Scientist: How does a small helical binder hold on to a site made largely of loops, where hydrophobic side chains lie among acidic and basic ones? The target is an IS200/IS605 family transposase from an unclassified Chamaesiphon.

Target sequence: MPSNFTRIYIHHIWSTWDRQPMLIPEVRDAVYKVIREECKSLKCEVIRIGGISDHIHLLATLNPTISLADFVKQVKGSSSHFINQEIQPDFLFKWQGSYGALTVSKSGVDDLCEYIDGQEEHHRRKSLIPDWEPI

Starting minibinder: QETPEPLSVRAFQAINKLMKAKAKSNPNLSEEEYEKRMEELSKIGSKIMKEIIAEVEKLVENQPEGESDEELMEKLEKVYNEKMEEFKELLEKQ

Structure prediction before any mutation:
């Protein structure tokens, strides 16, 4: 079997249903944990996760054996299921159906990681980068 | 040294706690009836949340030059208190 070389970075963006601030701290921590576990099982390396109460940013590698749509469906589905079955917050957790996905160059990874790490500050200061907030 | 929770998060948590308490005030509901009741209440809660978010965005966007963060926070707390009272009144009618 020939070996392949791929280095594909995808910046994923998802929002909660109706942009409601559902990612309260305990839900947010659990969602991030599930996303990391699902990415591992899908052979997609998580580089950074961040966001605020109504959306997330995920920077991860793409396993070329799975489509973007199937990746997002699996990770959204597993995380929402876990929250509603195991965490059971005072509301029904639900993702919006749409998603954003952008390619990222290797040279752009560090800048995006800083942007992801600073999500609360960027939203508070109105210092958002529009190309990285497609939805 | 934790960062303050955004007002929208505080409001969301409070609204959902109140809706849950309201739905549970009738202990004879089946699980299906409870879920339908929560769905009905959530329409009211969602409307209030959208209004809070819009008013917060308006106040932050239109903050006068020279206004302190403390003054802005006082305006935001007023929005929170007024909307929470409006929500409680709407729940009483349910």
């Amino acid at each position: 079997m020939p070996s392949n070389f791929t280095r594909i970075y995808i910046h994923h963006i998802w929002s909660t249903w109706d942009r409601q601030p559902m990612l309260i701290p305990e839900v947010r921590d659990a969602v991030y944990k599930v996303i990391r576990e699902e990415c591992k099982s899908l052979k997609c390396e998580v580089i950074r996760i961040g966001g605020i109460s109504d959306h997330i940013h995920l920077l991860a590698t793409l396993n070329p054996t799975i489509s973007l749509a199937d990746f997002v469906k699996q990770v959204k589905g597993s995380s929402s299921h876990f929250i509603n079955q195991e965490i059971q917050p005072d509301f029904l957790f639900k993702w919006q159906g749409s998603y954003g996905a952008l390619t990222v160059s290797k040279s752009g990874v560090d800048d995006l990681c800083e942007y992801i790490d600073g999500q609360e500050e960027h939203h508070r200061r109105k210092s958002l980068i529009p190309d990285w907030e497609p939805i | 040294q934790e960062t303050p929770e955004p007002l929208s998060v505080r409001a969301f948590q409070a609204i959902n706690k109140l809706m849950k308490a309201k739905a549970k005030s009738n202990p004879n509901l089946s699980e299906e009836e409870y879920e339908k009741r929560m769905e009905e209440l959530s329409k009211i809660g969602s409307k209030i949340m959208k209004e809070i978010i819009a008013e917060v965005e308006k106040l932050v966007e239109n903050q006068p030059e020279g206004e302190s963060d403390e003054e802005l926070m006082e305006k935001l707390e007023k929005v929170y208190n007024e909307k929470m009272e409006e929500f409680k009144e709407l729940l009483e009618k349910q």

Colleague: It has to cover the nonpolar surface while giving nearby polar groups suitable partners. All structures and binding changes here are computed predictions, not measurements.

Scientist: What does F12->I + K50->R do, in binder helices 1 and 2?

Colleague: It is predicted to be strongly deleterious. Originally, F12 lies against target Q20, P21, M22 and F91, and K50 pairs with target D18; the variant has no reliable bound arrangement. Isoleucine may fill the ring's space poorly, but this round cannot separate the substitutions.

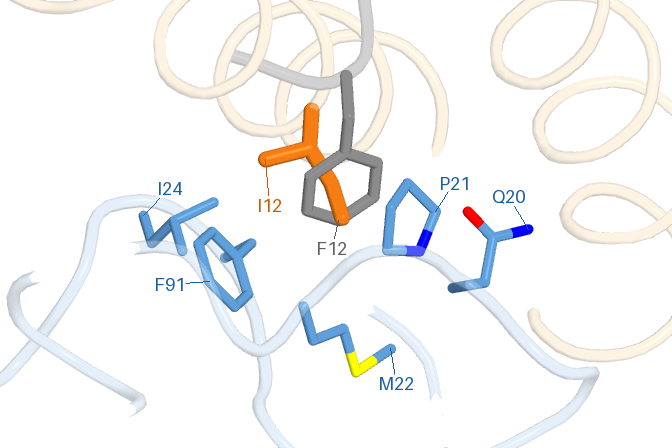
F12->I near target Q20, P21, M22, I24 and F91, with the old side chain gray, the new orange and target residues blue. The close-ups each come from a single predicted structure, whose polar contacts are dashed; some don't hold up in repeat predictions, and the text doesn't count them.

Scientist: And N16->L + S46->R, on the same helices?

Colleague: That greatly underperforms in silico, so the starting design stays. N16 had contacted target D90 and F91, and S46 had hydrogen-bonded to target D18. Now the binder cannot be placed with confidence. Either removing the amide or adding bulk could be responsible.

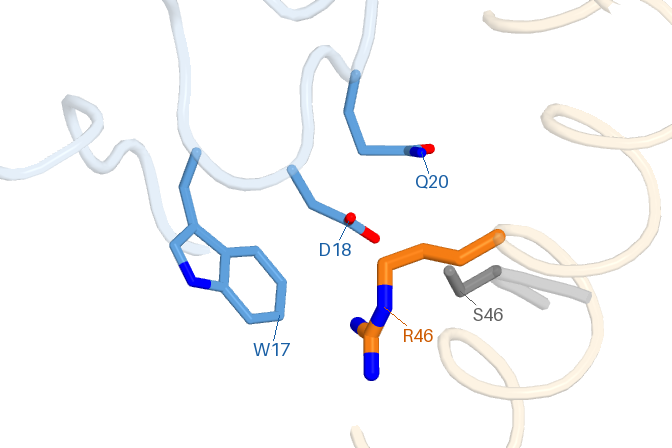
S46->R beside target W17, D18 and Q20.

Scientist: What about P6->E + E61->K, in helices 1 and 2?

Colleague: The predicted effect is large and positive, making this the current lead. Position 6 has no stable contact before or after, and position 61 goes from none to grazing target K126. However, binder E5 gains a salt bridge to target R28 and hydrogen bonds to target S53, including its backbone. Replacing proline might reposition its neighbor, though neither substitution is isolated.

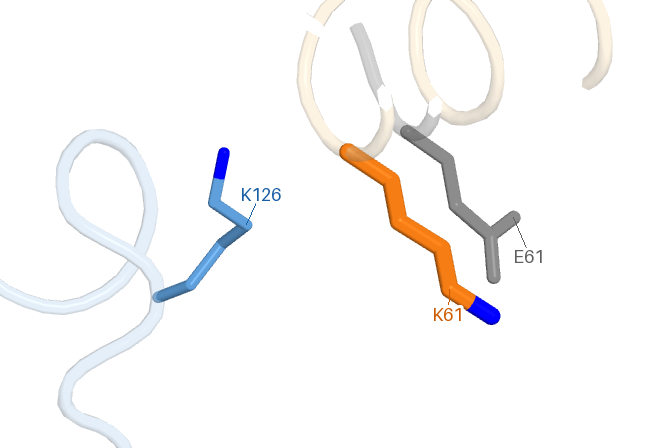
E61->K with target K126.

Scientist: How does M19->V fare, in helix 1?

Colleague: It is predicted to be beneficial and is carried forward. Neither side chain touches the target consistently, so the contacts don't explain the gain.

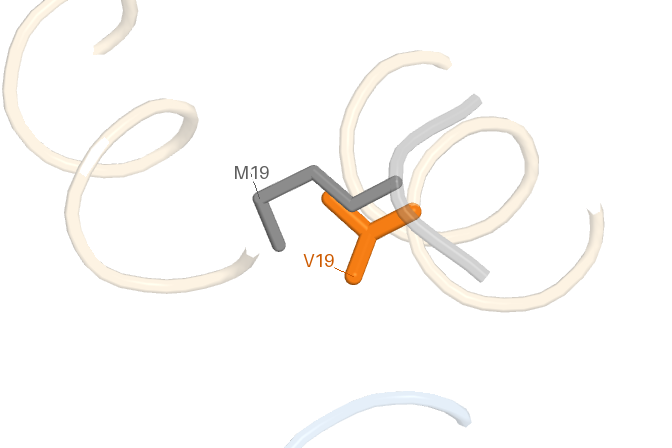
M19->V, with no target residue close enough to draw.

Scientist: What happens with S46->R alone?

Colleague: It is predicted to be neutral and is not kept. Serine only brushes target Q20 in the current lead, whereas arginine rests against target W17 and Q20. That tolerance points toward N16->L as the earlier problem, although the background has changed.

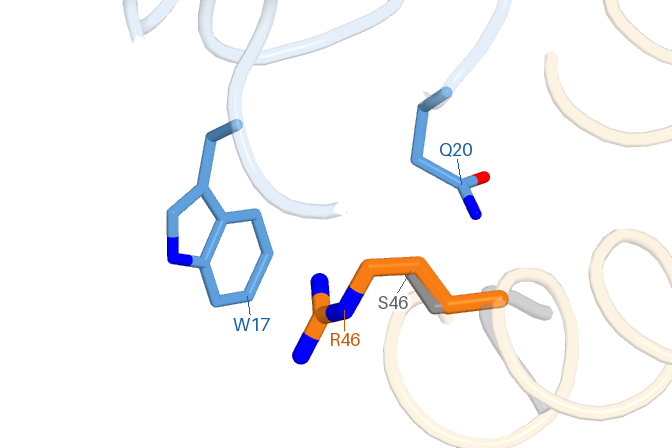
S46->R alongside target W17 and Q20.

Scientist: And E5->Y + K50->H, in helices 1 and 2?

Colleague: This is expected to be a much weaker binder. Tyrosine keeps contact with target I52 and reaches target H123, but gives up glutamate's bonds to target R28 and S53. Histidine loses the salt bridge to target D18. The new contacts apparently cannot replace those polar interactions.

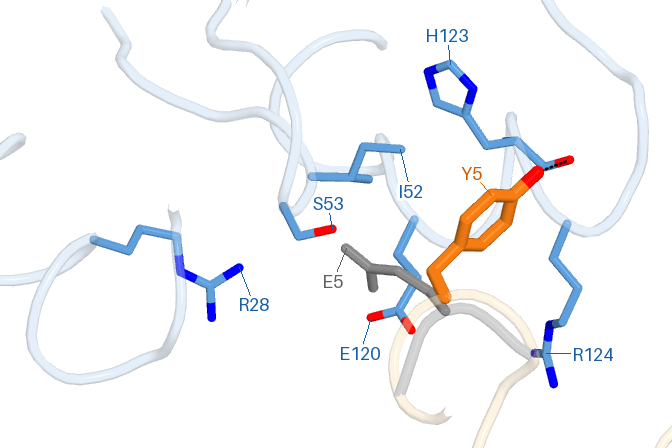
E5->Y among target R28, I52, S53, E120, H123 and R124.

Scientist: What of Q13->Y + N16->Y, along helix 1?

Colleague: The predicted effect is strongly negative. Q13 had rested on target I24, and N16 on target D90 and F91; with both tyrosines, no dependable pose emerges. Two large rings may crowd this face of the helix.

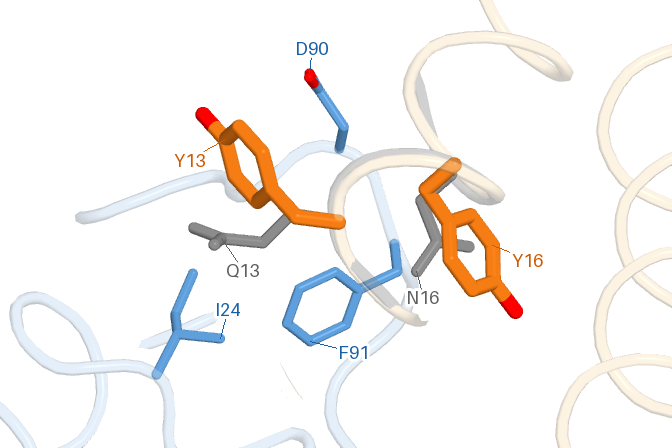
Q13->Y + N16->Y near target I24, D90 and F91.

Scientist: How about N16->E + Q94->R, the latter at the binder's C-terminus?

Colleague: It underperforms by a wide margin in silico. Position 16 keeps target F91 but loses target D90, while position 94 has no steady contact either way. Repulsion between carboxylates is plausible. Leucine, tyrosine and glutamate together suggest a preference for a small, neutral amide here, though each comes with another substitution.

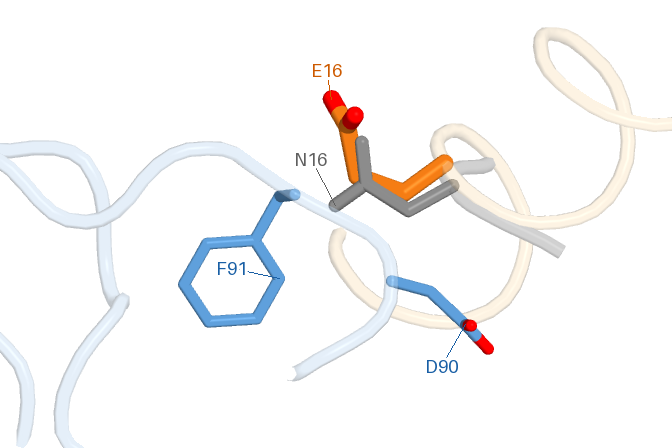
N16->E beside target D90 and F91.

Scientist: What does S8->K + K61->E give, changing helix 1 and restoring the original residue 61?

Colleague: It outperforms in silico and becomes the current lead. Position 8 still just grazes target P21. K61 had no steady contact in the previous lead, but E61 lies against target K126, with a backbone hydrogen bond. Binder T3 and E5 gain contacts with target E120, and P4 with target R124, while E5 loses its bridge to target R28. The gain may reflect this wider adjustment, and neither substitution can take sole credit.

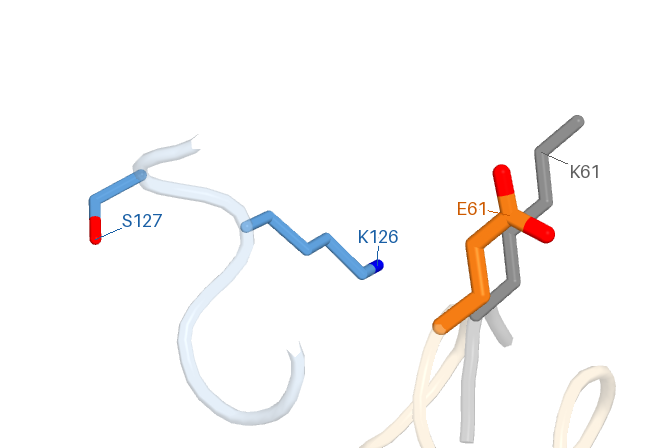
K61->E with target K126 and S127.

Scientist: And M49->V + K50->R, neighbors in helix 2?

Colleague: The pair is predicted to be neutral, so the current lead stands. Valine meets target Q20 and P21 as methionine does, and arginine preserves the salt bridge to target D18. Each seems to supply similar enough chemistry.

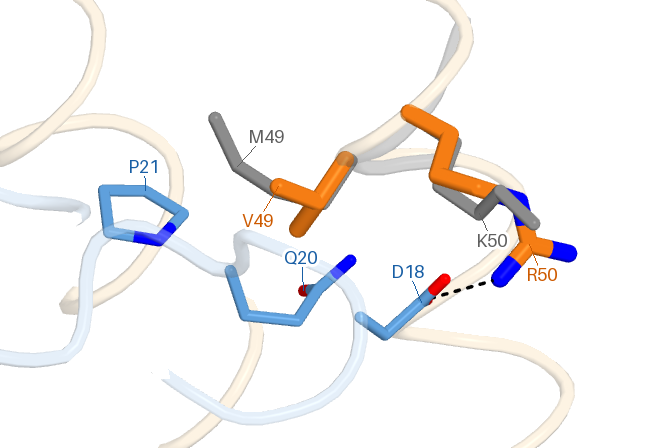
M49->V + K50->R near target D18, Q20 and P21.

Scientist: What about the charge reversal E31->K, in helix 2?

Colleague: Predicted binding is essentially unchanged, and it is not adopted. Neither residue makes a lasting target contact, which probably explains the indifference.

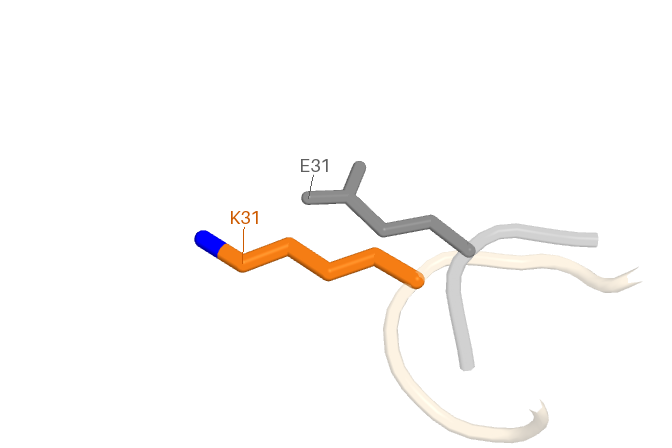
E31->K, with no target residue within drawing range.

Scientist: How does E5->P + K50->L compare?

Colleague: It is predicted to be deleterious. Proline only skims target I52, S53 and H123, without glutamate's hydrogen bonds. Leucine still touches target D18 but cannot pair with its charge. Either loss could matter, as could the loss of binder T3's hydrogen bond to target E120.

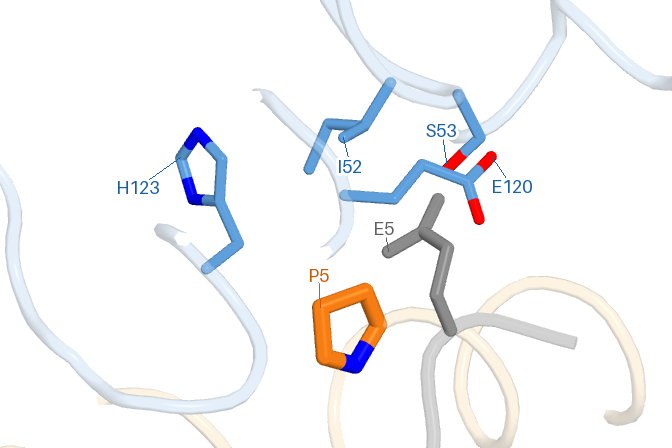
E5->P among target I52, S53, E120 and H123.

Scientist: And L72->D, in helix 3?

Colleague: It performs about equally in silico, and leucine stays. A glancing contact with target R124 disappears, as do binder Q63's and D69's bonds to that arginine and E61's hydrogen bond to target K126. Those links appear dispensable here.

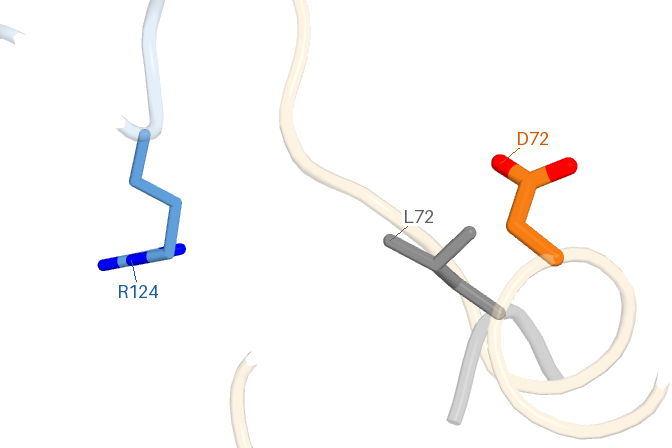
L72->D with target R124.

Scientist: What comes of K8->F + V9->R, in helix 1?

Colleague: A much weaker binder is expected. Phenylalanine sits more fully on target P21, and arginine keeps valine's contact with target I24 while adding target S53 and a salt bridge to target E120. Yet contacts with target R124 and K126 are lost elsewhere. Perhaps the added bulk shifts the binder.

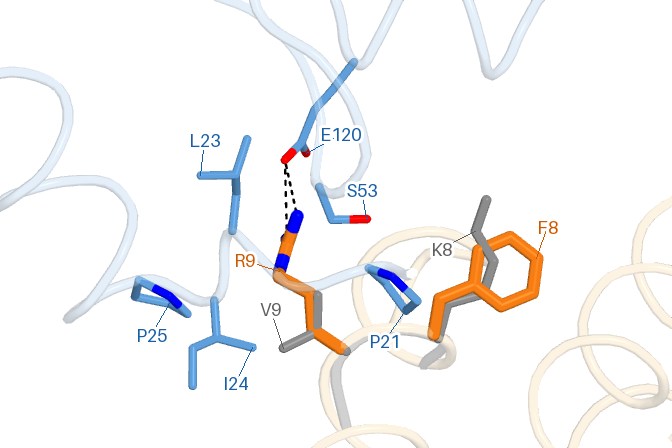
K8->F + V9->R near target P21, L23, I24, P25, S53 and E120.

Scientist: And T3->Y + P4->I, where the opening loop enters helix 1?

Colleague: The predicted effect is negative. Tyrosine loses threonine's hydrogen bond to target E120, and isoleucine scarcely reaches target R124, where proline had nestled. Binder E61 also lets go of target K126. Compact residues may fit this junction better.

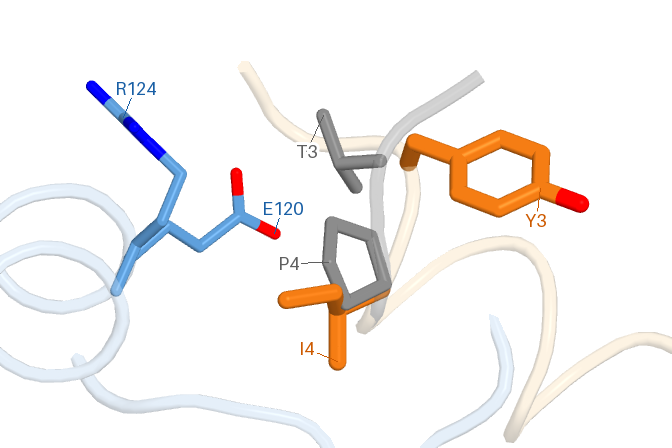
T3->Y + P4->I beside target E120 and R124.

Scientist: What about E5->R + Q63->E, the latter in the loop after helix 2?

Colleague: That is predicted to be highly deleterious. Arginine retains target I52 but loses target E120 and the hydrogen bonds to target S53. Position 63 loses its hydrogen bond to target R124. Every replacement of E5 removes the S53 bonds, suggesting they matter, although none is tested alone.

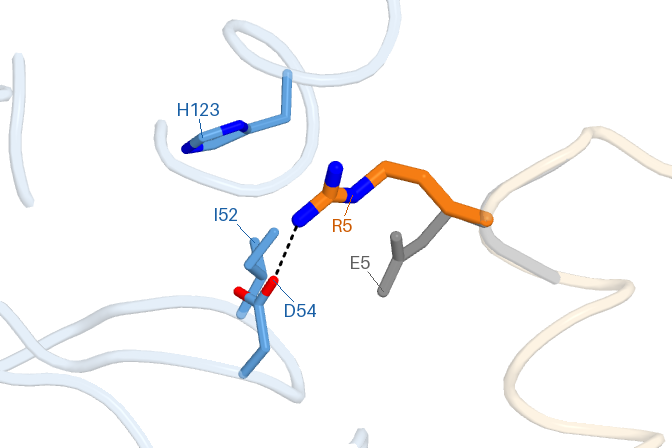
E5->R near target I52, D54 and H123, with the old binder laid onto the new pose.

Scientist: And K50->R + N62->D, in helix 2?

Colleague: The predicted effect is negligible, and the pair is not kept. Arginine reproduces lysine's packing and salt bridge with target D18, while either residue at 62 merely brushes target K126. Arginine's repeated tolerance implicates F12->I in the first round, albeit in a different background.

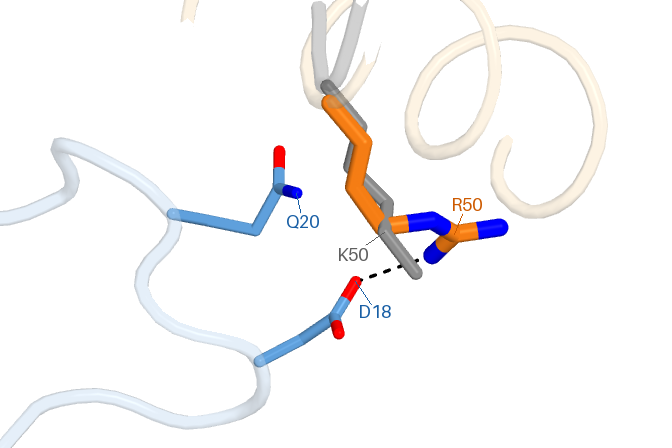
K50->R with target D18 and Q20.

Scientist: Which design comes out best overall?

Colleague: The lead from the ninth round, expected to be a much stronger binder than the start, with a confidently predicted interface. It carries P6->E + S8->K + M19->V, with position 61 back at glutamate.

Final sequence: QETPEELKVRAFQAINKLVKAKAKSNPNLSEEEYEKRMEELSKIGSKIMKEIIAEVEKLVENQPEGESDEELMEKLEKVYNEKMEEFKELLEKQ

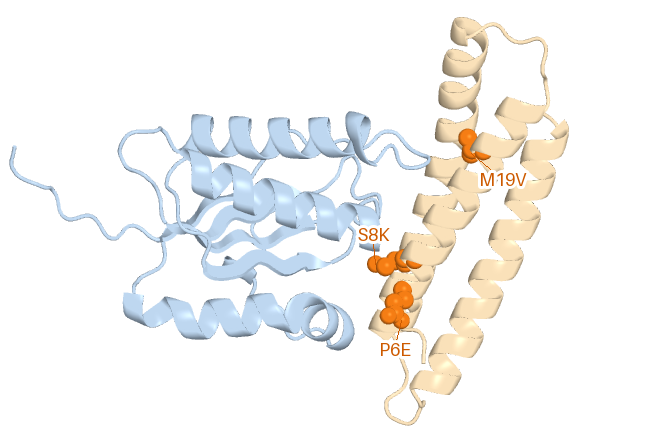
The final complex, with the target pale blue, the binder pale orange and side chains that differ from the start as orange spheres.

Scientist: So what does this target want from a binder?

Colleague: The predictions favor a helix 1 face with aromatic F12 against target Q20, P21, M22 and F91, modestly sized V9 and Q13 on target I24, and neutral N16 beside target D90 and F91, with K20 pairing with that aspartate. Near the binder's N-terminus, they favor compact T3 and P4, and E5 accepting hydrogen bonds from target S53.

On helix 2, they accept methionine or valine at 49 against target P21, and lysine or arginine at 50 opposite target D18. The polar links from binder E61, Q63 and D69 to the target's basic R124 to K126 stretch look more negotiable.

They disfavor crowding helix 1, removing F12's ring, placing an acid beside target D90, or sacrificing E5's hydrogen bonds, though these inferences rest on paired substitutions. The retained changes make little direct contact themselves, so the predictions favor preserving the main contact residues while varying their surroundings.